# Side-chain swaps in a minibinder against RusA

The starting design is a 67-residue minibinder that lays two helices against the crossover junction endodeoxyribonuclease RusA from Streptomyces. All structures here are predicted, and every verdict on binding is computed from them rather than measured.

Target sequence: MTVYTIALPAGLRLLNSNQRPHHHDRARLTKALRDAAMEAVSEHTALMQALAAAKPGPLFQRAHVLGILRPPSARRADPANWYPSFKAAVDGLVDAGLLADDDHTRLVGPDMRLGEKVKGGQLVLIVRGLAAGEDPLCSVEVAA

Starting design: SQRKETIYKYNIIFVKKIRKLKAEGDKKGLAEVLFQISYALSYVYAIFSDEKERQYLVDQIEKALND

Backbone model:
Amino acid sequence: MTVYTIALPAGLRLLNSNQRPHHHDRARLTKALRDAAMEAVSEHTALMQALAAAKPGPLFQRAHVLGILRPPSARRADPANWYPSFKAAVDGLVDAGLLADDDHTRLVGPDMRLGEKVKGGQLVLIVRGLAAGEDPLCSVEVAA
Amino acid sequence: SQRKETIYKYNIIFVKKIRKLKAEGDKKGLAEVLFQISYALSYVYAIFSDEKERQYLVDQIEKALND
């Protein structure tokens, strides 16, 4: 089981569901996060080796993504409020060739968790490949 | 195709990094980027059948190195 940790630079301006910037600013921030994720992949030597070896297909047919928000402060946070940031970053992984698409048949997640505080805040994506039909995290029925 | 677009995006990233590292005089960083590019070039040869497309991508990297 191969797992890749992809850390975006600390201090990037993040999208939050509770904030409503102008639509031009939102589009710009979305693109910046998407591009930052792909750039983080390009700097990951082992991952680039794996992408090269996976030709002509994507690195993974299916993958699980765990998104970790390292918050800028010790205040309590709901990591789900940063889903727009995680979504933009996952789109960057698709751009980079980790997956052919981020639809439900290929991507499990992103699941979102809070991590340790980091000055300026930071997104981290932990990506692993899944076998066909494998989804141990999604096989757990959620109690009503 | 998705994979051709991916390779074009990597090319833009590497060109920007080369120009930044040259401007900063960071020879170690530049050597590391060139190492990373070798993996991207194996993508190019695997994905593109058109020699003109392959040459264009290589030329962009060479131009950045020589500017």

On binder helix 1, Tyr10, Ile13 and Phe14 cover a patch around the target's Met38 and Ser42, flanked by salt bridges from Lys9 to target Asp95 and from Lys17 to target Glu43. Near the binder's N-terminus, Arg3 meets a target loop at Pro56 and Gly57. Helix 2 follows the target from Thr45 to Lys55.

## The contact face of helix 1

The swap K9F is expected to hurt binding badly. Binder Lys9 lies against target Met38 and pairs with Asp95, despite the nearby positive charge of Arg34. With phenylalanine, the binder cannot be placed with confidence, which suggests that the salt bridge outweighs the repulsion.

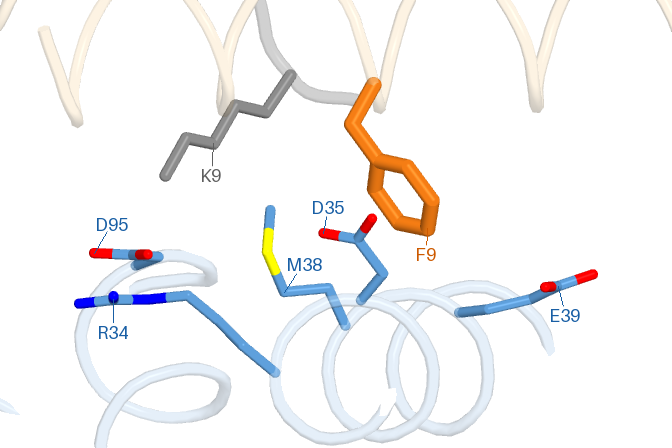
K9F beside target Arg34, Asp35, Met38, Glu39 and Asp95, with the old side chain gray, the new one orange and target residues blue. These views use one predicted model apiece and draw its polar contacts as dashes; the text follows the consensus of the predictions, so the two can differ.

R3D is expected to help. The binder's arginine rests on target Pro56 and Gly57 and hydrogen-bonds to the Pro56 backbone. Aspartate instead bonds to the Gly57 backbone and forms a salt bridge with target Lys55. Matching the loop's positive charge probably more than repays some packing lost at binder Thr6 and Tyr39. This variant becomes the working design, the reference for further swaps.

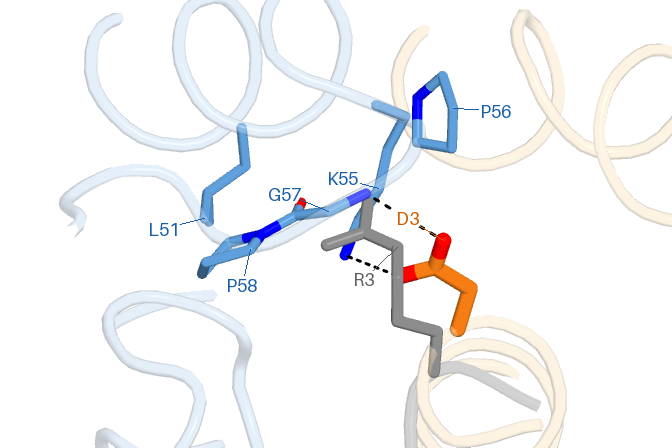
R3D with target Leu51, Lys55, Pro56, Gly57 and Pro58.

Adding I13H is expected to hurt severely. Binder Ile13 sits against target Met38 and Glu39, whereas the histidine variant has no reliable predicted placement. A flat, polar ring may be a poor substitute for compact hydrocarbon packing here.

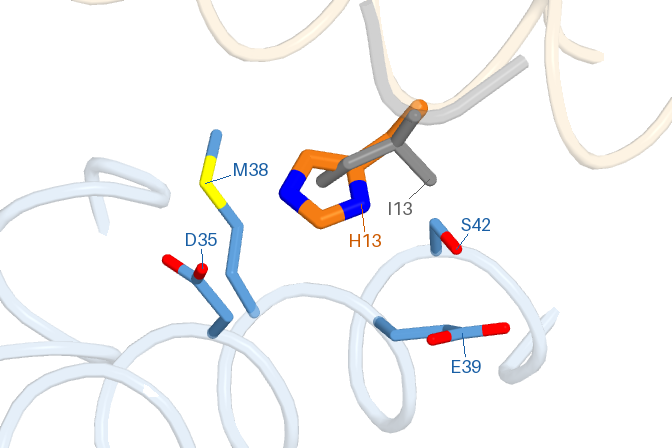
I13H with target Asp35, Met38, Glu39 and Ser42.

One helical turn along, K17T is expected to hurt a great deal. Binder Lys17 runs alongside target Glu43 and forms a salt bridge with it. Threonine has neither the reach nor the charge to do so, and no convincing complex emerges.

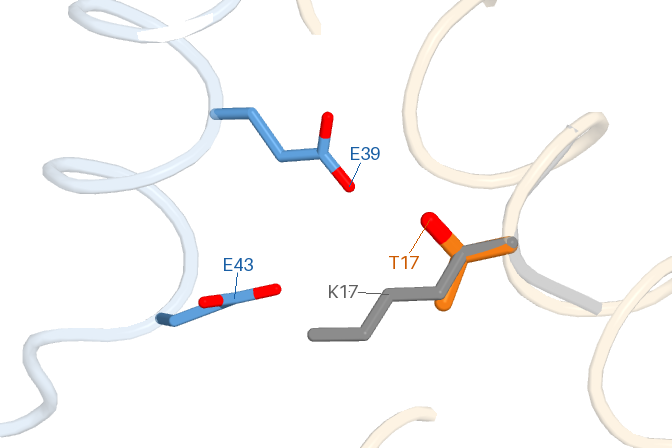
K17T laid onto the earlier design's pose, near target Glu39 and Glu43.

At the same position, K17N is expected to do serious harm. Asparagine can make hydrogen bonds but cannot replace the ion pair with target Glu43, and the binder's placement is again uncertain. Together, these variants suggest that polarity alone is insufficient, and Lys17 stays.

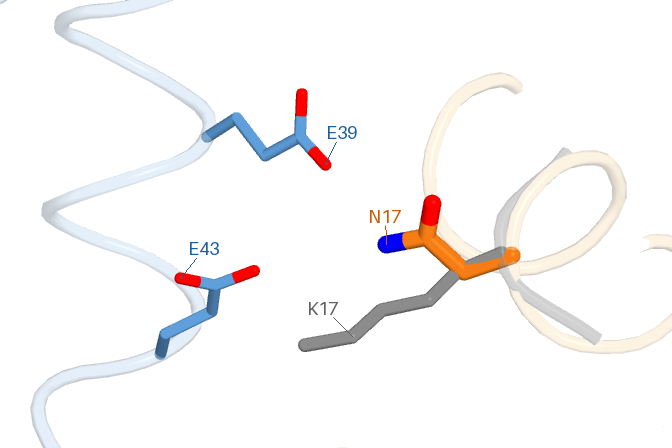
K17N laid onto the earlier design's pose, near target Glu39 and Glu43.

## The surface around target Ser42 and Met48

On helix 2, A40K is expected to hurt. Binder Ala40 only grazes target Met48, while lysine contacts both Met48 and Ser42 and hydrogen-bonds to the Ser42 backbone. Binder Tyr10 gains a bond to the target's Met38 backbone but loses its packing against Met48, and binder Gln2 and Asp3 lose bonds to the target backbone. The longer side chain may be making its contacts at the expense of better ones.

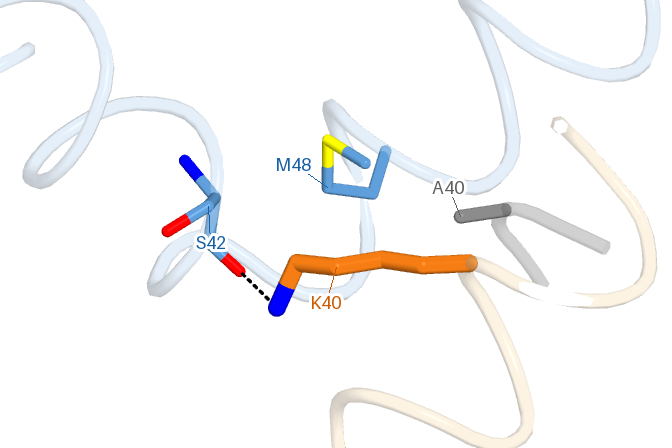
A40K with target Ser42 and Met48.

Y10N is expected to hurt sharply. Binder Tyr10 spans target Met38, Ser42, Met48 and Ala96 and hydrogen-bonds to the Ala96 backbone. The asparagine variant finds no dependable binding position, probably because a small amide cannot fill the space the ring occupies.

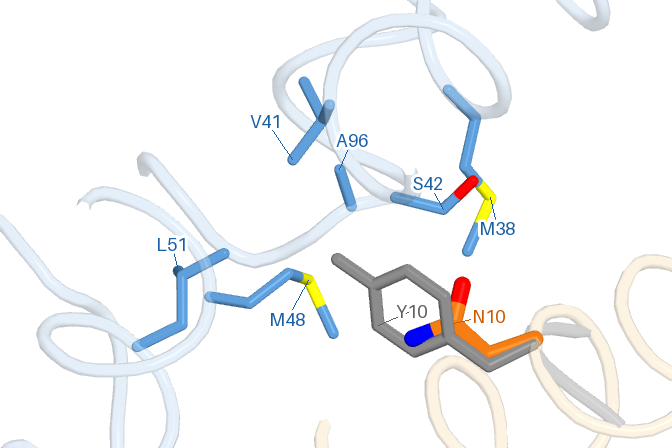
Y10N laid onto the earlier design's pose, among target Met38, Val41, Ser42, Met48, Leu51 and Ala96.

## Helix 2 opposite target Thr45

The swap F35I is expected to help greatly. Binder Phe35 touches target Thr45 in the starting design but has no consistent target contact in the working design, and isoleucine only brushes Thr45. The gains appear elsewhere: binder Gln36 now hydrogen-bonds to target Thr45 and the Glu43 backbone, and binder Thr6 regains its packing against target Ala96. Removing the bulky ring plausibly lets the helices settle better. Ile35 joins Asp3 in the working design.

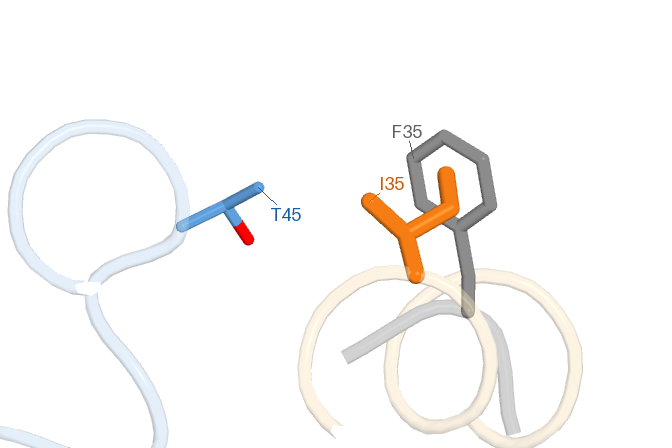
F35I beside target Thr45.

Trimming that side chain with I35V is expected to make little difference. Valine skims target Thr45 just as isoleucine does, consistent with a position that accepts either compact, branched residue. The working design keeps Ile35.

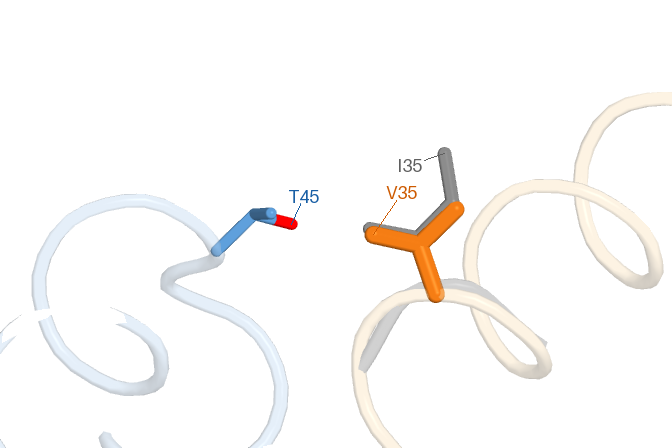
I35V beside target Thr45.

## The tip and middle of helix 1

Q2N is expected neither to help nor to hurt. In the working design, binder Gln2 makes only glancing contact with target Val94 and Asp95. The shorter asparagine makes no lasting contact, but there seems to be little to lose, and Gln2 is retained.

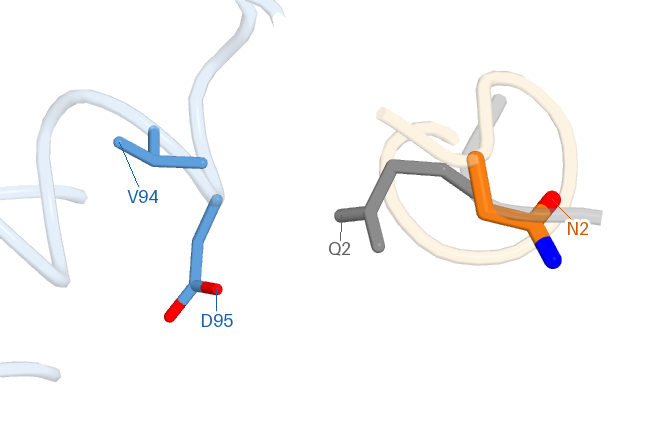
Q2N with target Val94 and Asp95.

With I13W, the change is expected to hurt substantially. Tryptophan keeps the isoleucine's contacts with target Met38 and Glu39 and extends to Asp35. However, binder Lys9 switches its salt bridge from target Asp95 to Asp35, and binder Thr6 moves its packing from target Ala96 to Met38. The large ring appears to disturb its neighbours, so, like histidine, it serves less well than isoleucine.

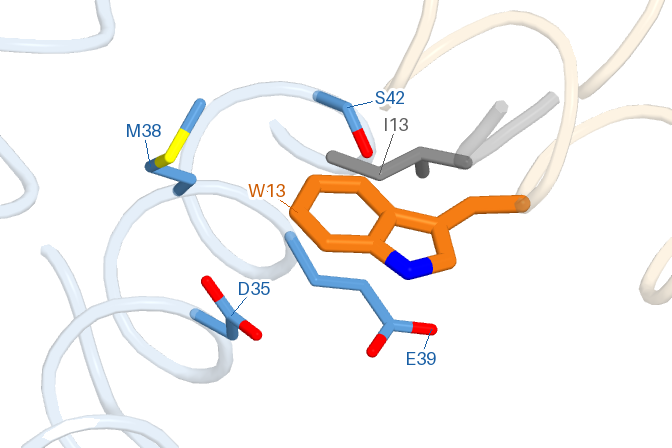
I13W with target Asp35, Met38, Glu39 and Ser42.

D3T is expected to hurt binding. Neutral threonine gives up the salt bridge between binder Asp3 and target Lys55 and finds no stable contact in return. Aspartate's advantage over both arginine and threonine points to negative charge as the useful feature.

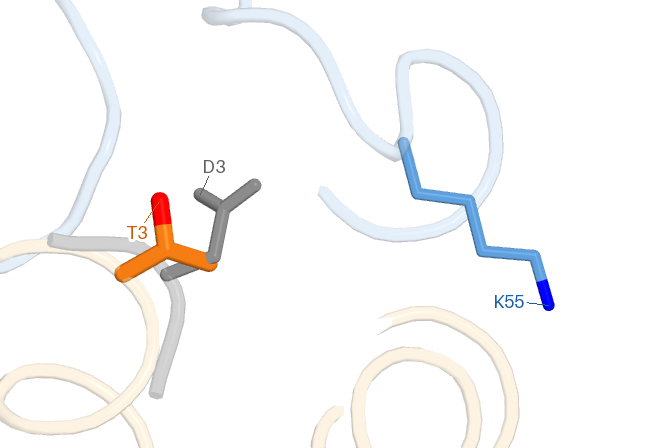
D3T beside target Lys55.

## The flanks at target Thr45 and Ala96

The swap E32D is expected to hurt heavily. Binder Glu32 hydrogen-bonds to target Thr45, and aspartate, with the same charge but one methylene fewer, apparently falls short. Binder Gln36 also loses its bonds to target Thr45 and the Glu43 backbone, while coming to rest against Ser42.

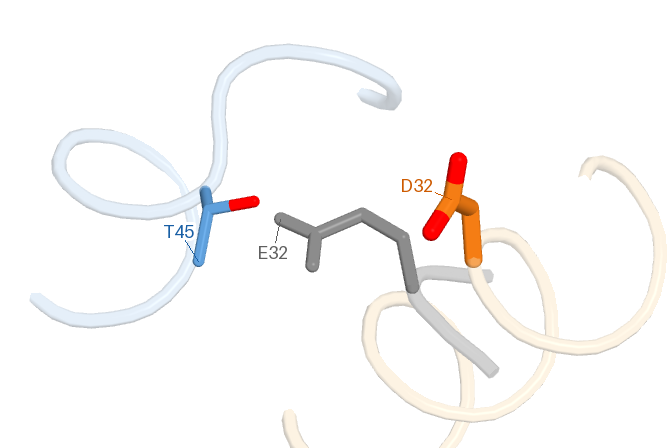
E32D beside target Thr45.

On helix 1, T6W is expected to do major harm. Binder Thr6 hydrogen-bonds to the target's Asp95 backbone and nestles against Ala96. Tryptophan bonds to the Ala96 backbone instead and spreads onto target Met48 and Lys55. Binder Tyr10 then trades its bond to Ala96 for one to the Met38 backbone, and binder Gln36 loses its hold on target Glu43. The added bulk seems to displace interactions worth more than those it brings.

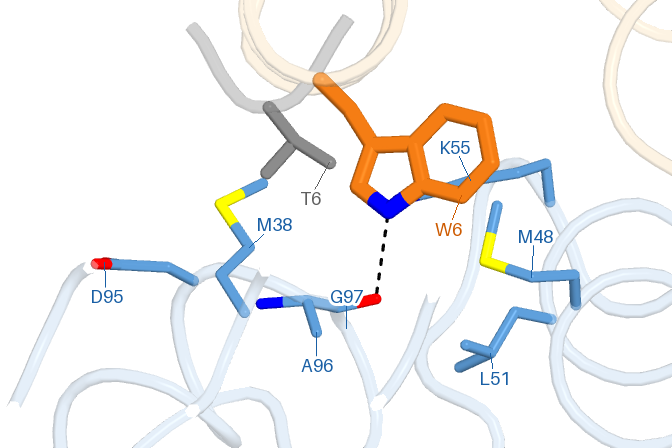
T6W with target Met38, Met48, Leu51, Lys55, Asp95, Ala96 and Gly97.

E32V is expected to hurt severely. Valine's side chain cannot make the hydrogen bond that binder Glu32 forms with target Thr45, and the variant yields no trustworthy complex. Read alongside E32D, this suggests a need for both length and a hydrogen-bonding tip.

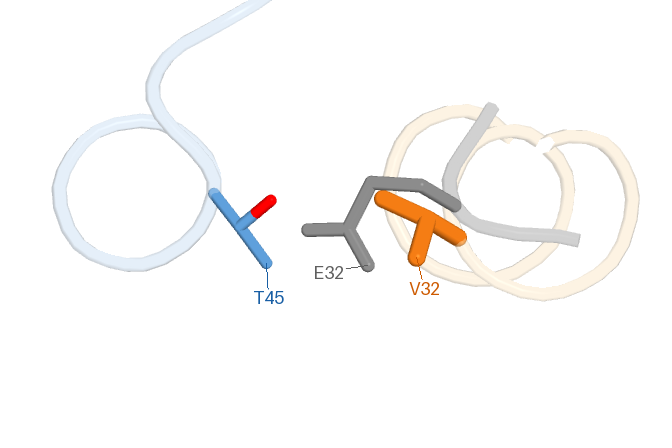
E32V beside target Thr45.

## Helix 2 along target Met48 to Pro56

Y43M is expected to help by a wide margin. In the working design, binder Tyr43 lies against target Ala52 and Lys55. Methionine keeps these contacts and adds Met48 and Leu51, while binder Ile47 gains packing against target Pro56 and binder Tyr39 loses contact with target Thr45. A flexible, nonpolar chain probably follows this largely hydrophobic surface better than a rigid ring. Met43 is carried into the working design.

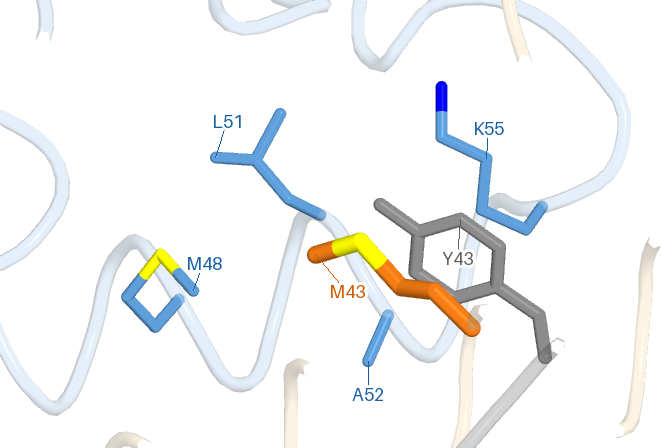
Y43M with target Met48, Leu51, Ala52 and Lys55.

One turn away, Y39R is expected to hurt greatly. Binder Tyr39 covers target Met48, Gln49 and Ala52, whereas arginine offers only a hydrogen bond to Thr45. The binder shifts, and its Asp3 and Thr6 lose contacts with the target's loop and Ala96, respectively. The aromatic ring may therefore help seat the whole binder.

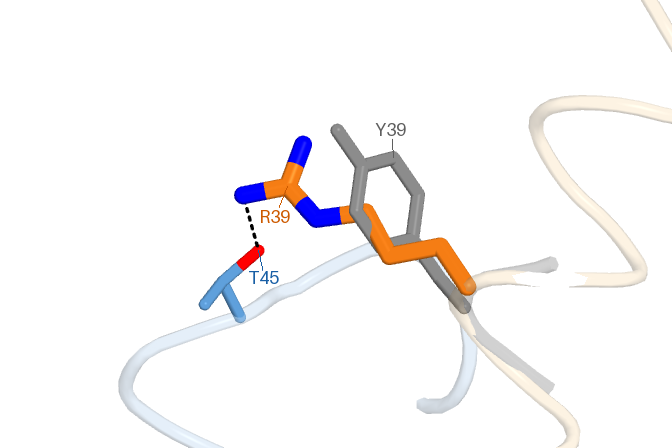
Y39R beside target Thr45, with the old binder laid onto the new pose.

I47V is expected to leave binding about the same. Either side chain meets target Lys55 and Pro56, so the extra carbon seems dispensable. Binder Asp3 and Ala46 pick up contacts with this loop while binder Ile13 loses touch with target Glu39, and Ile47 stays.

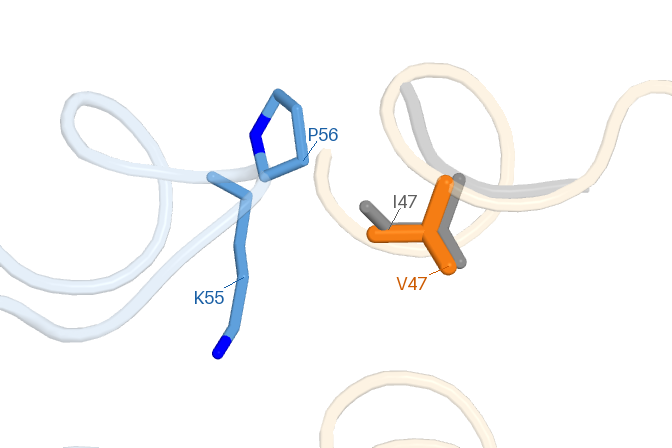
I47V with target Lys55 and Pro56.

## The whole interface

The best design overall carries R3D, F35I and Y43M. Its interface is predicted with confidence, and it is expected to bind far better than the starting design.

Final design: SQDKETIYKYNIIFVKKIRKLKAEGDKKGLAEVLIQISYALSMVYAIFSDEKERQYLVDQIEKALND

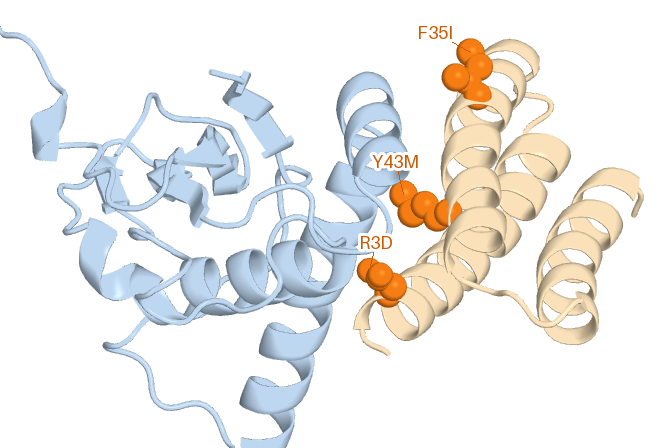
The final complex, with the target pale blue, the binder pale orange and side chains that differ from the start as orange spheres.

Against this target, the predictions favor a closely fitted, largely nonpolar centre. Binder Tyr10 and Tyr39 supply aromatic rings near target Met48, Ile13 supplies compact aliphatic packing against target Met38, and flexible Met43 follows the target's Met48, Leu51 and Ala52. Around this centre they favor matched charges and sufficient reach: lysines at binder positions 9 and 17 for target Asp95 and Glu43, aspartate at 3 for target Lys55, and glutamate at 32, alongside Gln36, to hydrogen-bond with target Thr45.

Binder position 35 does well with a compact, branched side chain, and positions 2 and 47 tolerate modest shortening. The predictions disfavor removing the salt bridges, shortening Glu32, or exchanging the central tyrosines for nonaromatic polar residues. They also disfavor tryptophan at 6 or 13 and lysine at 40, where a larger side chain touches more of the target but appears to cost its neighbours more valuable contacts.